# Shaping a minibinder against the strands of a DUF3060 protein

An arginine sits in a loop of the target, just past a strand that ends in leucine and alanine. Like every arginine, it has two chemical characters: a positively charged tip and a hydrocarbon stem. The target is a DUF3060 domain-containing protein from Luteimonas, and the design is a 63-residue minibinder. Every structure and outcome here is computed rather than measured, with effects on binding estimated from models of the complex.

Target sequence: MRRPALRSPAPLTAGLLVAALAACGGPADDAPIAADNATSPATPGTLRDPASGAPCAGRDVHVTRDAFRIVLDGACGAVLVTASRGAINVDHATSLRVAGDHVTVLNRRVGDVEVTGSDNTLNLTEAGEVRIGGDRNTVLARNVTSVEFEGAGNTVDPSNAPDVHDDGRDNRVL

Starting binder: MKIKKYILSVYNKKGKLLFEMVIKGRNKEDAYEREKKKGMMDKALNAGGIDEKDVTIIIEEEK

Predicted structure:
Amino acid sequence: MRRPALRSPAPLTAGLLVAALAACGGPADDAPIAADNATSPATPGTLRDPASGAPCAGRDVHVTRDAFRIVLDGACGAVLVTASRGAINVDHATSLRVAGDHVTVLNRRVGDVEVTGSDNTLNLTEAGEVRIGGDRNTVLARNVTSVEFEGAGNTVDPSNAPDVHDDGRDNRVL
Amino acid sequence: MKIKKYILSVYNKKGKLLFEMVIKGRNKEDAYEREKKKGMMDKALNAGGIDEKDVTIIIEEEK
């Protein structure tokens, strides 16, 4: 038997089928599984931490794992980034929210943008309203309809002349 | 010289637009060199698993 079809299953792990008795504090409590279910289910049609290259097909996206590197294909719904230290590339999104820190975004066309995290860099070609509540964020864009600042030390560098409302401090529009 | 903005567009060899981004510089070459130093294009290529030698890069002035 040069190549046993497998390390075979493992039957020997079979040694633990005795479970009947090791029920000492056994897995009778299924809370972990229930907790799994409670935390796992996303709204139907939402992509959670998709693989790079995934087609959005109009679905919402939630990025939760830090150090992400994701390219989304096609048109997405609402994109929410709660993770930090990553890069995301989106072609089209209905909206974008960045709550993480040290996130890099490329987004060719987006509706409304909200940045509540800090130290993020966004490169947008077309954007609607951009709200920045965090600190030290940088936005480079071609067209932005309007900019609202609530945070500090932010820079928005548009190629057009957006409406600007600044309730923060040390913010710049270039 | 005056800083201008350009659109950098990246296509695969089948002509599909993979991504685009705003870059800035005194001319196309300067804007590209500044972007290479920033590394945002390289991060985007990496996130897509794309080798730079397998793409076509087009740079056009915004206006």
């Amino acid at each position: 038997m040069r190549r046993p079809a497998l390390r075979s299953p493992a039957p020997l792990t079979a040694g633990l089928l005795v479970a009947a008795l090791a029920a000492c504090g056994g897995p009778a409590d299924d809370a972990p599984i229930a907790a799994d279910n409670a935390t796992s289910p996303a709204t139907p049609g939402t992509l959670r931490d998709p693989a790079s290259g995934a087609p959005c097909a109009g679905r919402d996206v939630h990025v939760t794992r830090d150090a992400f590197r994701i390219v989304l294909d096609g048109a997405c719904g609402a994109v929410l980034v709660t993770a930090s230290r990553g890069a995301i590339n989106v072609d089209h999104a209905t909206s974008l929210r960045v709550a993480g820190d040290h996130v890099t975004v490329l987004n060719r066309r987006v509706g409304d943008v909200e940045v509540t995290g800090s130290d993020n860099t966004l490169n947008l070609t077309e954007a609607g309203e951009v709200r920045i509540g965090g600190d030290r964020n940088t936005v480079l864009a071609r067209n932005v309809t309007s900019v609202e600042f609530e945070g500090a030390g932010n820079t928005v560098d548009p190629s057009n002349a957006p409406d600007v409302h600044d309730d923060g401090r040390d913010n710049r529009v270039l | 010289m005056k800083i201008k903005k350009y659109i950098l567009s990246v296509y695969n060899k089948k002509g599909k637009l993979l991504f685009e981004m705003v870059i800035k510089g005194r001319n196309k070459e300067d804007a590209y060199e500044r972007e290479k130093k920033k590394g945002m294009m390289d991060k985007a290529l990496n996130a897509g698993g794309i080798d730079e030698k397998d793409v076509t890069i087009i740079i056009e002035e915004e206006k």

That arginine is the target's Arg142. In the starting model, the binder's second strand runs beside it and makes a backbone hydrogen bond to target Asn123. The binder's first strand reaches target Asp157, while its second helix extends from target Leu106 to Arg69. Each trial edits the best design so far, called the parent, and is compared with it.

## The surface around target Arg142 and Asp157

Trial 1, E62V, is predicted to be advantageous. Binder Glu62, in the loop at the chain's end, rests against target Arg142 and hydrogen-bonds to Ser159. Valine gives up that bond but stays against the arginine, which binder Ile7 now meets as well. A plausible reading is that nonpolar company suits the arginine's stem, so an opposite charge need not be its best partner. Val62 is carried forward.

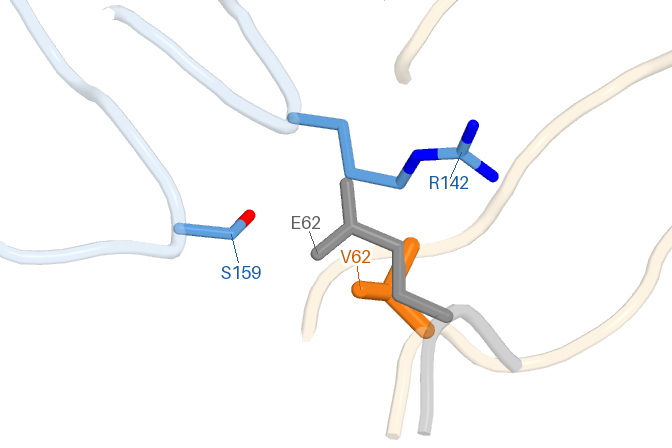
E62V beside target Arg142 and Ser159, with the old binder laid onto the new pose, the old side chain in gray, the new in orange and target residues in blue. Throughout, dashed lines are the polar contacts of just the one model drawn; the text goes by what most predictions agree on, which may be fewer bonds.

Trial 2 makes K5N/K43N, and the pair is predicted to be severely damaging. In the parent, Lys5 of the first strand lies along target Leu140, Asp157 and Ser159, forming a salt bridge with Asp157 and a hydrogen bond to the Pro158 backbone. Binder Lys43, in the second helix, only grazes target Thr104. The variant cannot be placed reliably on the target. Asparagine lacks lysine's reach and charge, which probably matters more at position 5, although the edits are not separated. The parent stays.

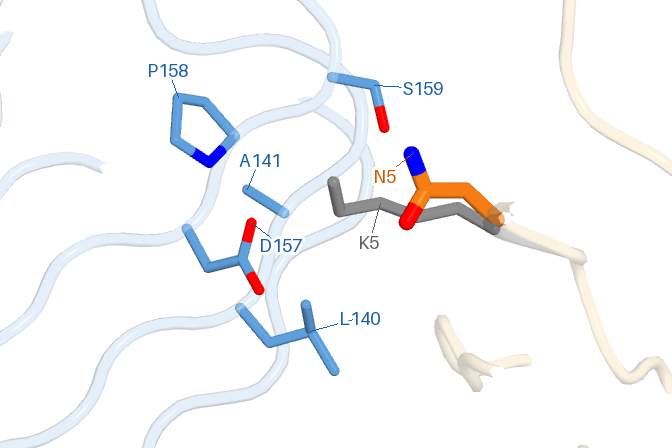
K5N near target Leu140, Asp157, Pro158 and Ser159, with the variant laid onto the earlier design's pose.

## The binder's second helix and third strand

In trial 3, A47I is predicted to be advantageous. Binder Ala47, in the second helix, touches target Arg69 and makes a backbone hydrogen bond to Ser52. Isoleucine keeps both and extends to target Val71 and Ala87, apparently covering a nonpolar patch that alanine is too small to reach. Elsewhere, binder Lys5 settles against target Pro158, and binder Lys43 meets target Ala87 and hydrogen-bonds to Thr104. This variant becomes the parent.

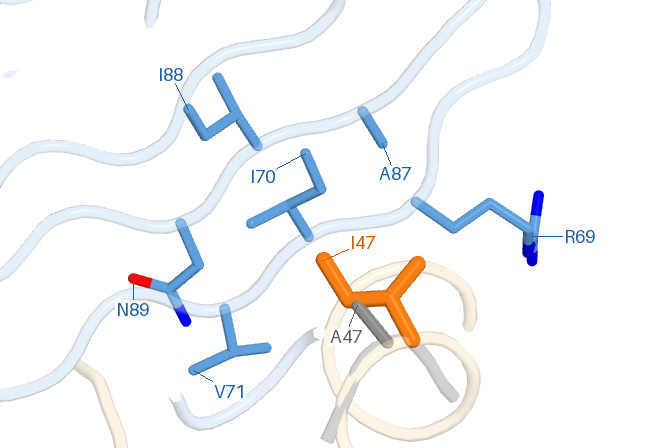
A47I among target Arg69, Val71, Ala87 and their neighbours.

T56Q, in trial 4, is predicted to be tolerated, with no real change. Neither threonine nor glutamine at this position in the binder's third strand keeps in contact with the target, so the polar swap has little to act on. Thr56 remains.

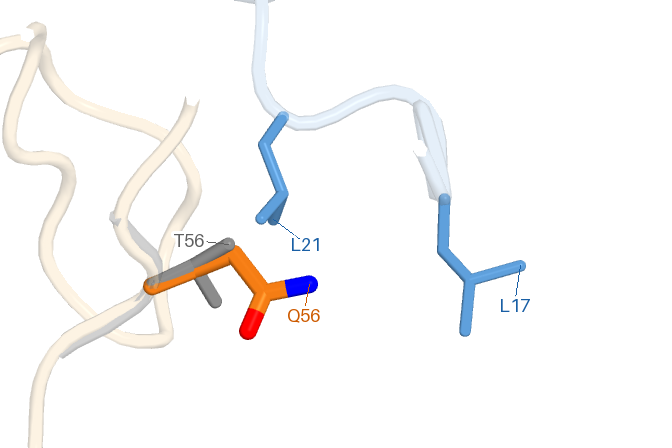
T56Q with target Leu17 and Leu21, the old binder laid onto the new pose.

Trial 5 brings I47K, predicted to be highly damaging. The parent's Ile47 sits against target Arg69, Val71 and Ala87, whereas the lysine variant yields no dependable model of the complex. Lysine would put a positive charge on a nonpolar patch and beside an arginine, so the likely costs are lost hydration and charge repulsion. The edit is dropped.

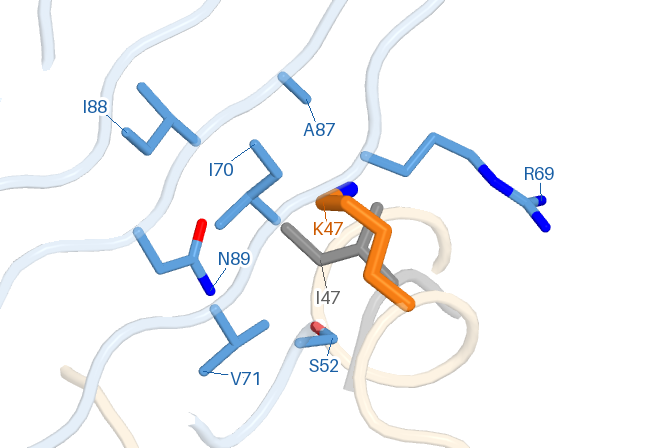
I47K with target Ser52, Arg69, Val71 and Ala87.

## The binder's second strand and its neighbours

The trial 6 combination, V22I/M40S, is predicted to be strongly damaging. Like valine, binder Ile22 makes the second strand's backbone hydrogen bond to target Asn123 and lies against Leu140, Ala141 and Arg142. In the second helix, however, Ser40 loses methionine's hold on target Thr104, Leu106, Thr121 and Asn123. The binder shifts, its Lys5 no longer nestles against target Pro158, and its Lys43 leaves Ala87. Lost nonpolar bulk at position 40 is the visible suspect, but the larger Ile22 may contribute. Neither edit is kept.

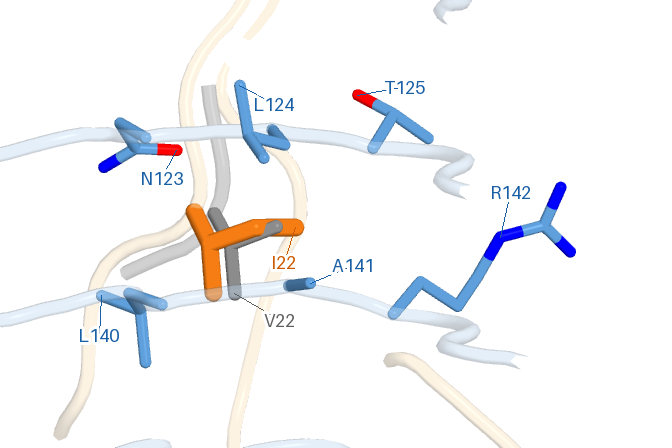
V22I beside target Asn123, Leu140, Ala141 and Arg142.

Trial 7, E20K/E60R, is predicted to be severely damaging. Binder Glu20, in the second strand, lies against target Arg108 and hydrogen-bonds to Thr125, while binder Glu60, in the third, has no lasting target partner. With both charges reversed, the binder finds no reliable placement. Repulsion between Lys20 and target Arg108 is a reasonable inference, though an effect of Arg60 cannot be excluded. Both glutamates stay.

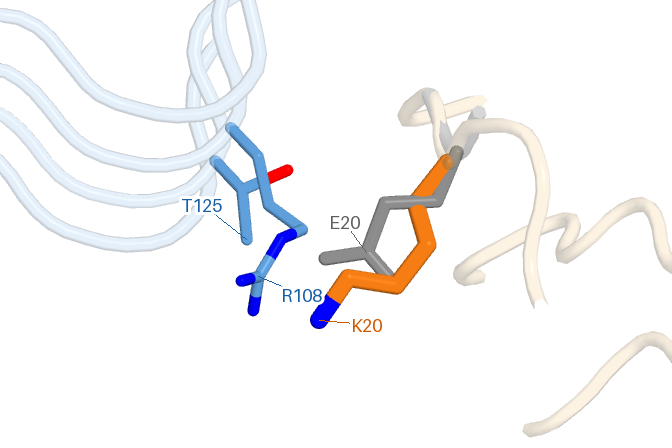
E20K near target Arg108 and Thr125, with the variant laid onto the earlier design's pose.

In trial 8, V22T is predicted to be very damaging. Threonine resembles valine in shape, with a hydroxyl replacing a methyl group. It preserves the backbone bond to target Asn123, still touches Leu140 and adds a hydrogen bond to the Leu124 backbone, but it loses Ala141 and Arg142. The new bond apparently cannot repay the lost nonpolar contact and the cost of taking a hydroxyl out of water. The parent keeps Val22.

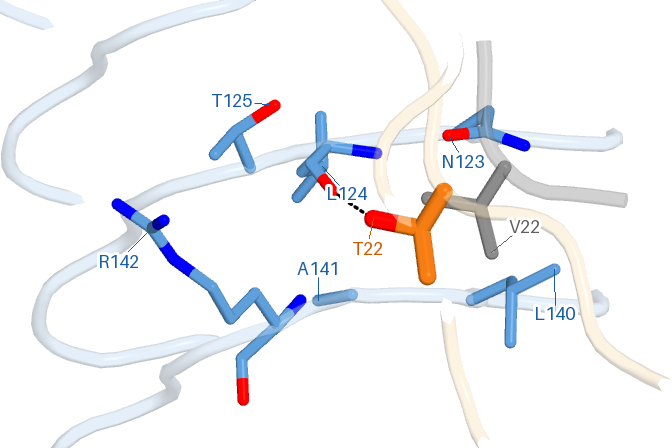
V22T with target Asn123, Leu124, Leu140, Ala141 and Arg142.

Trial 9 pairs M40L/I58E and is predicted to be tolerated, level with the parent. Binder Leu40 holds on to target Leu106 and Asn123 while giving up Thr104 and Thr121. Position 58, in the binder's third strand, has no persistent target contact with either side chain. Leucine seems to supply enough of methionine's nonpolar bulk, but the variant does not replace the parent.

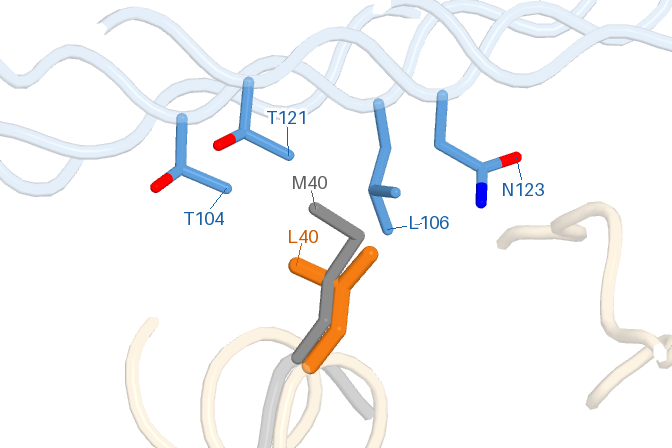
M40L near target Thr104, Leu106, Thr121 and Asn123.

V22Y, the edit in trial 10, is predicted to be severely damaging. Binder Val22 fits against target Leu140, Ala141 and Arg142, and with tyrosine there the complex cannot be modelled with confidence. The backbone bond to target Asn123 holds this position close to the surface, probably leaving too little room for an aromatic ring. Valine is retained.

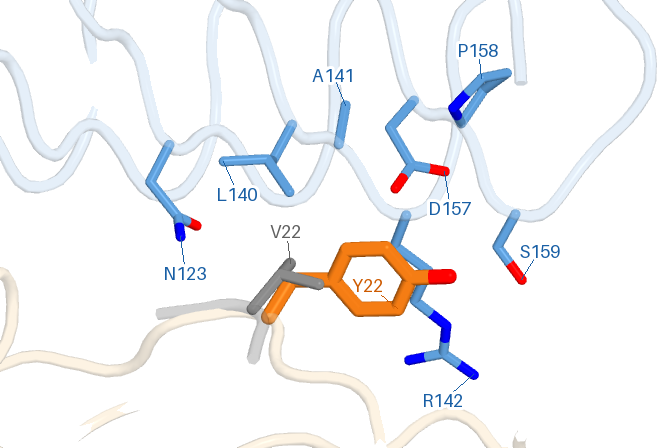
V22Y with target Asn123, Leu140, Arg142, Asp157 and nearby residues.

Trial 11 makes E20D, which is predicted to be damaging. Binder Asp20 keeps glutamate's charge, its contact with target Arg108 and its hydrogen bond to Thr125, so the contacts do not explain the result. Perhaps the shorter side chain meets the same partners with poorer geometry. Glu20 stays.

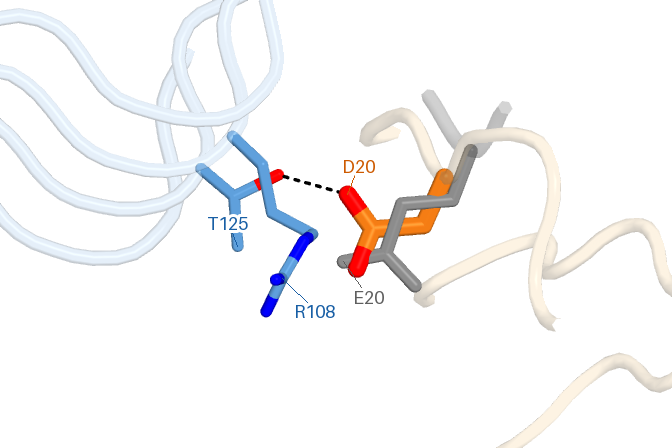
E20D beside target Arg108 and Thr125.

In trial 12, L18D is predicted to be damaging. This residue of the binder's second strand merely brushes target Asn89 before and after, which offers no explanation. Aspartate is generally a poor strand former, so the cost may lie within the binder itself. The parent is unchanged.

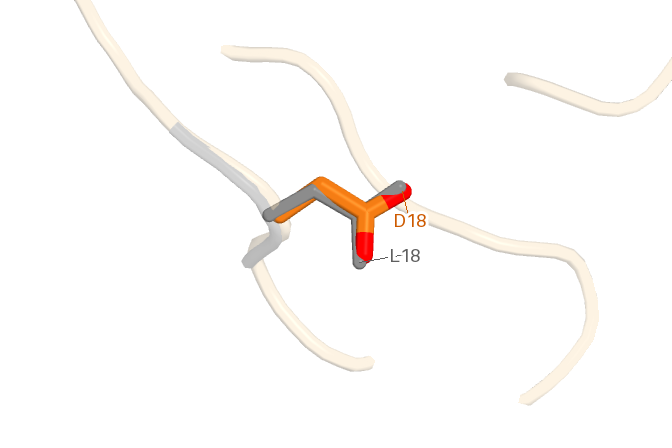
L18D, with no target residue close enough to be drawn.

I7V, in trial 13, is predicted to be tolerated, without net gain or loss. In the binder's first strand, Ile7 leans on target Arg142, which the shorter valine only skims. Binder Ile47 gains contact with target Ile70, while binder Met40 loses Thr121 and binder Lys43 loses its bond to Thr104. These small changes may offset each other. Ile7 remains.

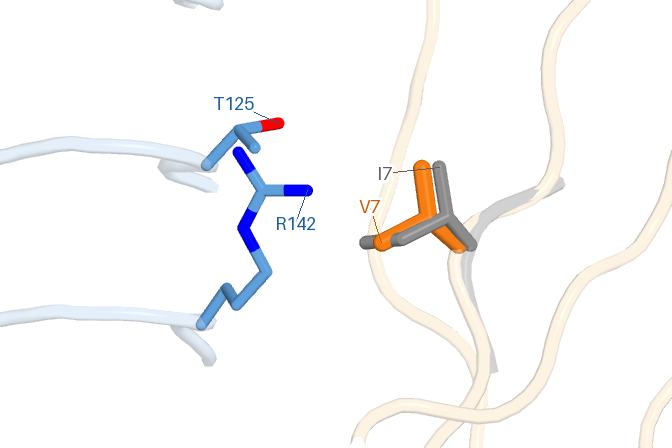
I7V near target Thr125 and Arg142.

## The binder's helices and first strand

Trial 14, M40L/I47M, is predicted to be advantageous. Binder Leu40 again keeps target Leu106 and Asn123 and releases Thr104 and Thr121. Binder Met47 retains target Arg69, Val71 and Ala87 and reaches Ile88, although its backbone bond to Ser52 disappears, as does the bond from binder Lys43 to target Thr104. Since M40L brings no gain alongside I58E in trial 9, the longer, flexible Met47 is a plausible source of the benefit, but neither edit is tested alone. Both enter the parent.

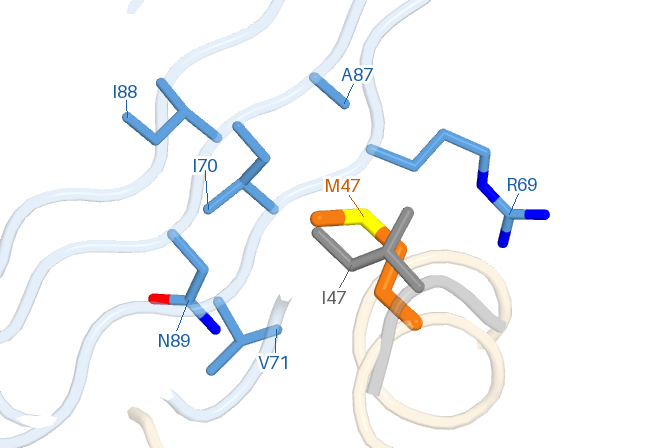
I47M among target Arg69, Val71, Ala87 and Ile88.

In trial 15, E35D is predicted to be tolerated, leaving the design about where it was. Position 35, in the binder's first helix, has no regular contact with the target as either acid. Binder Met21 loses its contact with target Leu106, at no evident cost. The edit is not adopted.

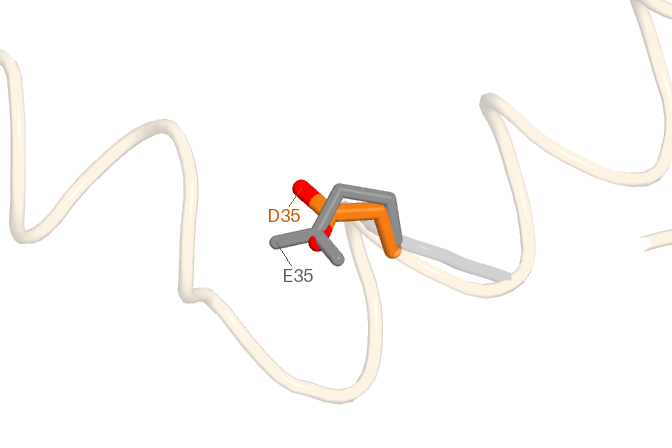
E35D, with the old binder laid onto the new pose and no target residue near enough to be drawn.

Trial 16 makes Y32F, predicted to be tolerated and essentially neutral. Neither ring at this position in the binder's first helix engages the target consistently, so removing the hydroxyl appears to cost the interface nothing. Tyr32 stays.

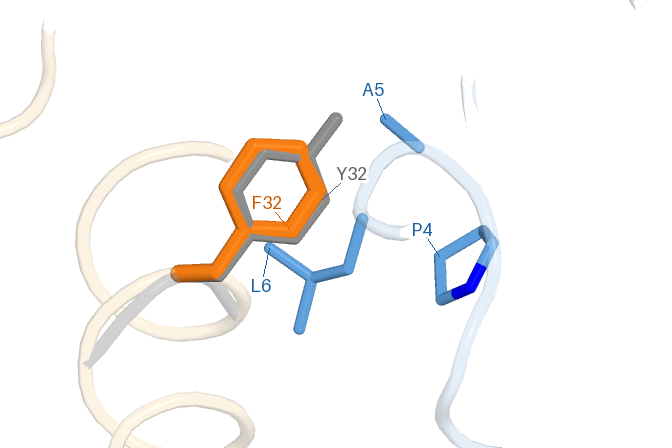
Y32F with target Pro4, Ala5 and Leu6, the old binder laid onto the new pose.

The trial 17 pair, K5M/E20N, is predicted to be highly damaging. Binder Met5 touches target Ala141, Pro158 and Ser159 but lacks lysine's contact with Leu140, salt bridge with Asp157 and bond to the Pro158 backbone. Binder Asn20 keeps glutamate's contacts with target Arg108 and Thr125, without its charge. Elsewhere, binder Lys24 comes to rest against target Asp157, and binder Val22 loses Arg142. The missing salt bridge is an attractive explanation, yet trial 11 shows that position 20 can suffer with its contacts intact, so either edit may be responsible. Both are discarded.

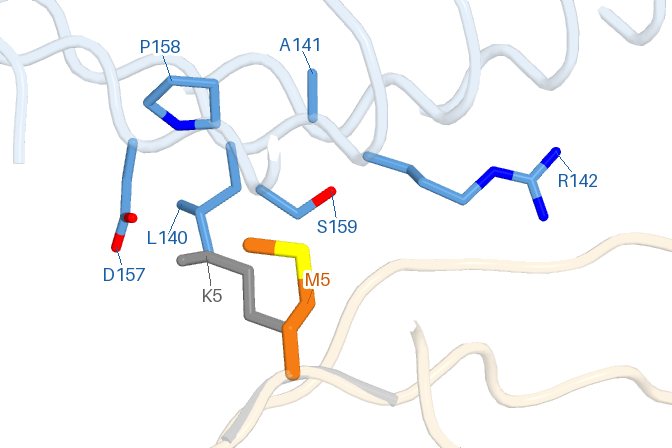
K5M beside target Leu140, Ala141, Asp157, Pro158 and Ser159.

K38Q, in trial 18, is predicted to be tolerated, making no appreciable difference. Neither lysine nor glutamine at this position in the binder's first helix has a stable target partner, which suggests that the charge matters little to the interface. The parent stands.

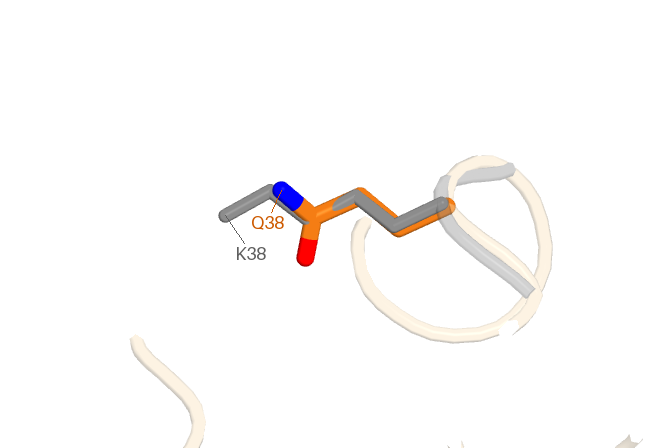
K38Q, with no target residue within drawing distance.

## The whole interface

The best design overall carries M40L/A47M/E62V relative to the start. It is predicted to be far better than the starting binder, and its interface is modelled with confidence.

Final binder: MKIKKYILSVYNKKGKLLFEMVIKGRNKEDAYEREKKKGLMDKALNMGGIDEKDVTIIIEEVK

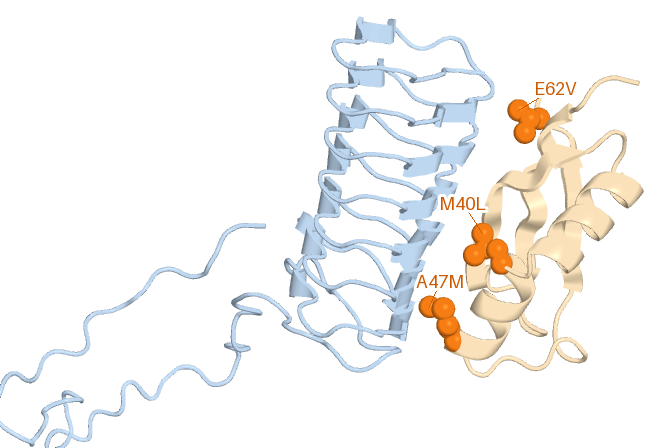
The whole final complex, with the target in pale blue, the binder in pale orange and the side chains that differ from the start as orange spheres.

At the centre of the interface, the predictions favor a small, nonpolar valine at binder position 22, against target Leu140, Ala141 and Arg142, with its backbone bonded to Asn123. Nearby, they prefer valine to glutamate at binder position 62 and accept isoleucine or valine at position 7. Along the second helix they favor larger nonpolar side chains: leucine or methionine at position 40 over target Leu106, and methionine or isoleucine at position 47 over target Val71 and Ala87.

Around these patches, the favored designs match the target's charges, with binder Lys5 facing Asp157 and the full length of binder Glu20 facing Arg108. Binder Lys16 and Lys24 also form modelled salt bridges, with target Asp73 and Asp157 respectively, though no trial edits them. Mild edits at binder positions 32, 35, 38 and 56 offer little either way.

The predictions argue against threonine or tyrosine at binder position 22, lysine at 47 and aspartate at 18 or 20. On the less direct evidence of paired edits, they also discourage removing the charge at position 5, removing or reversing it at 20, and shrinking position 40 to serine.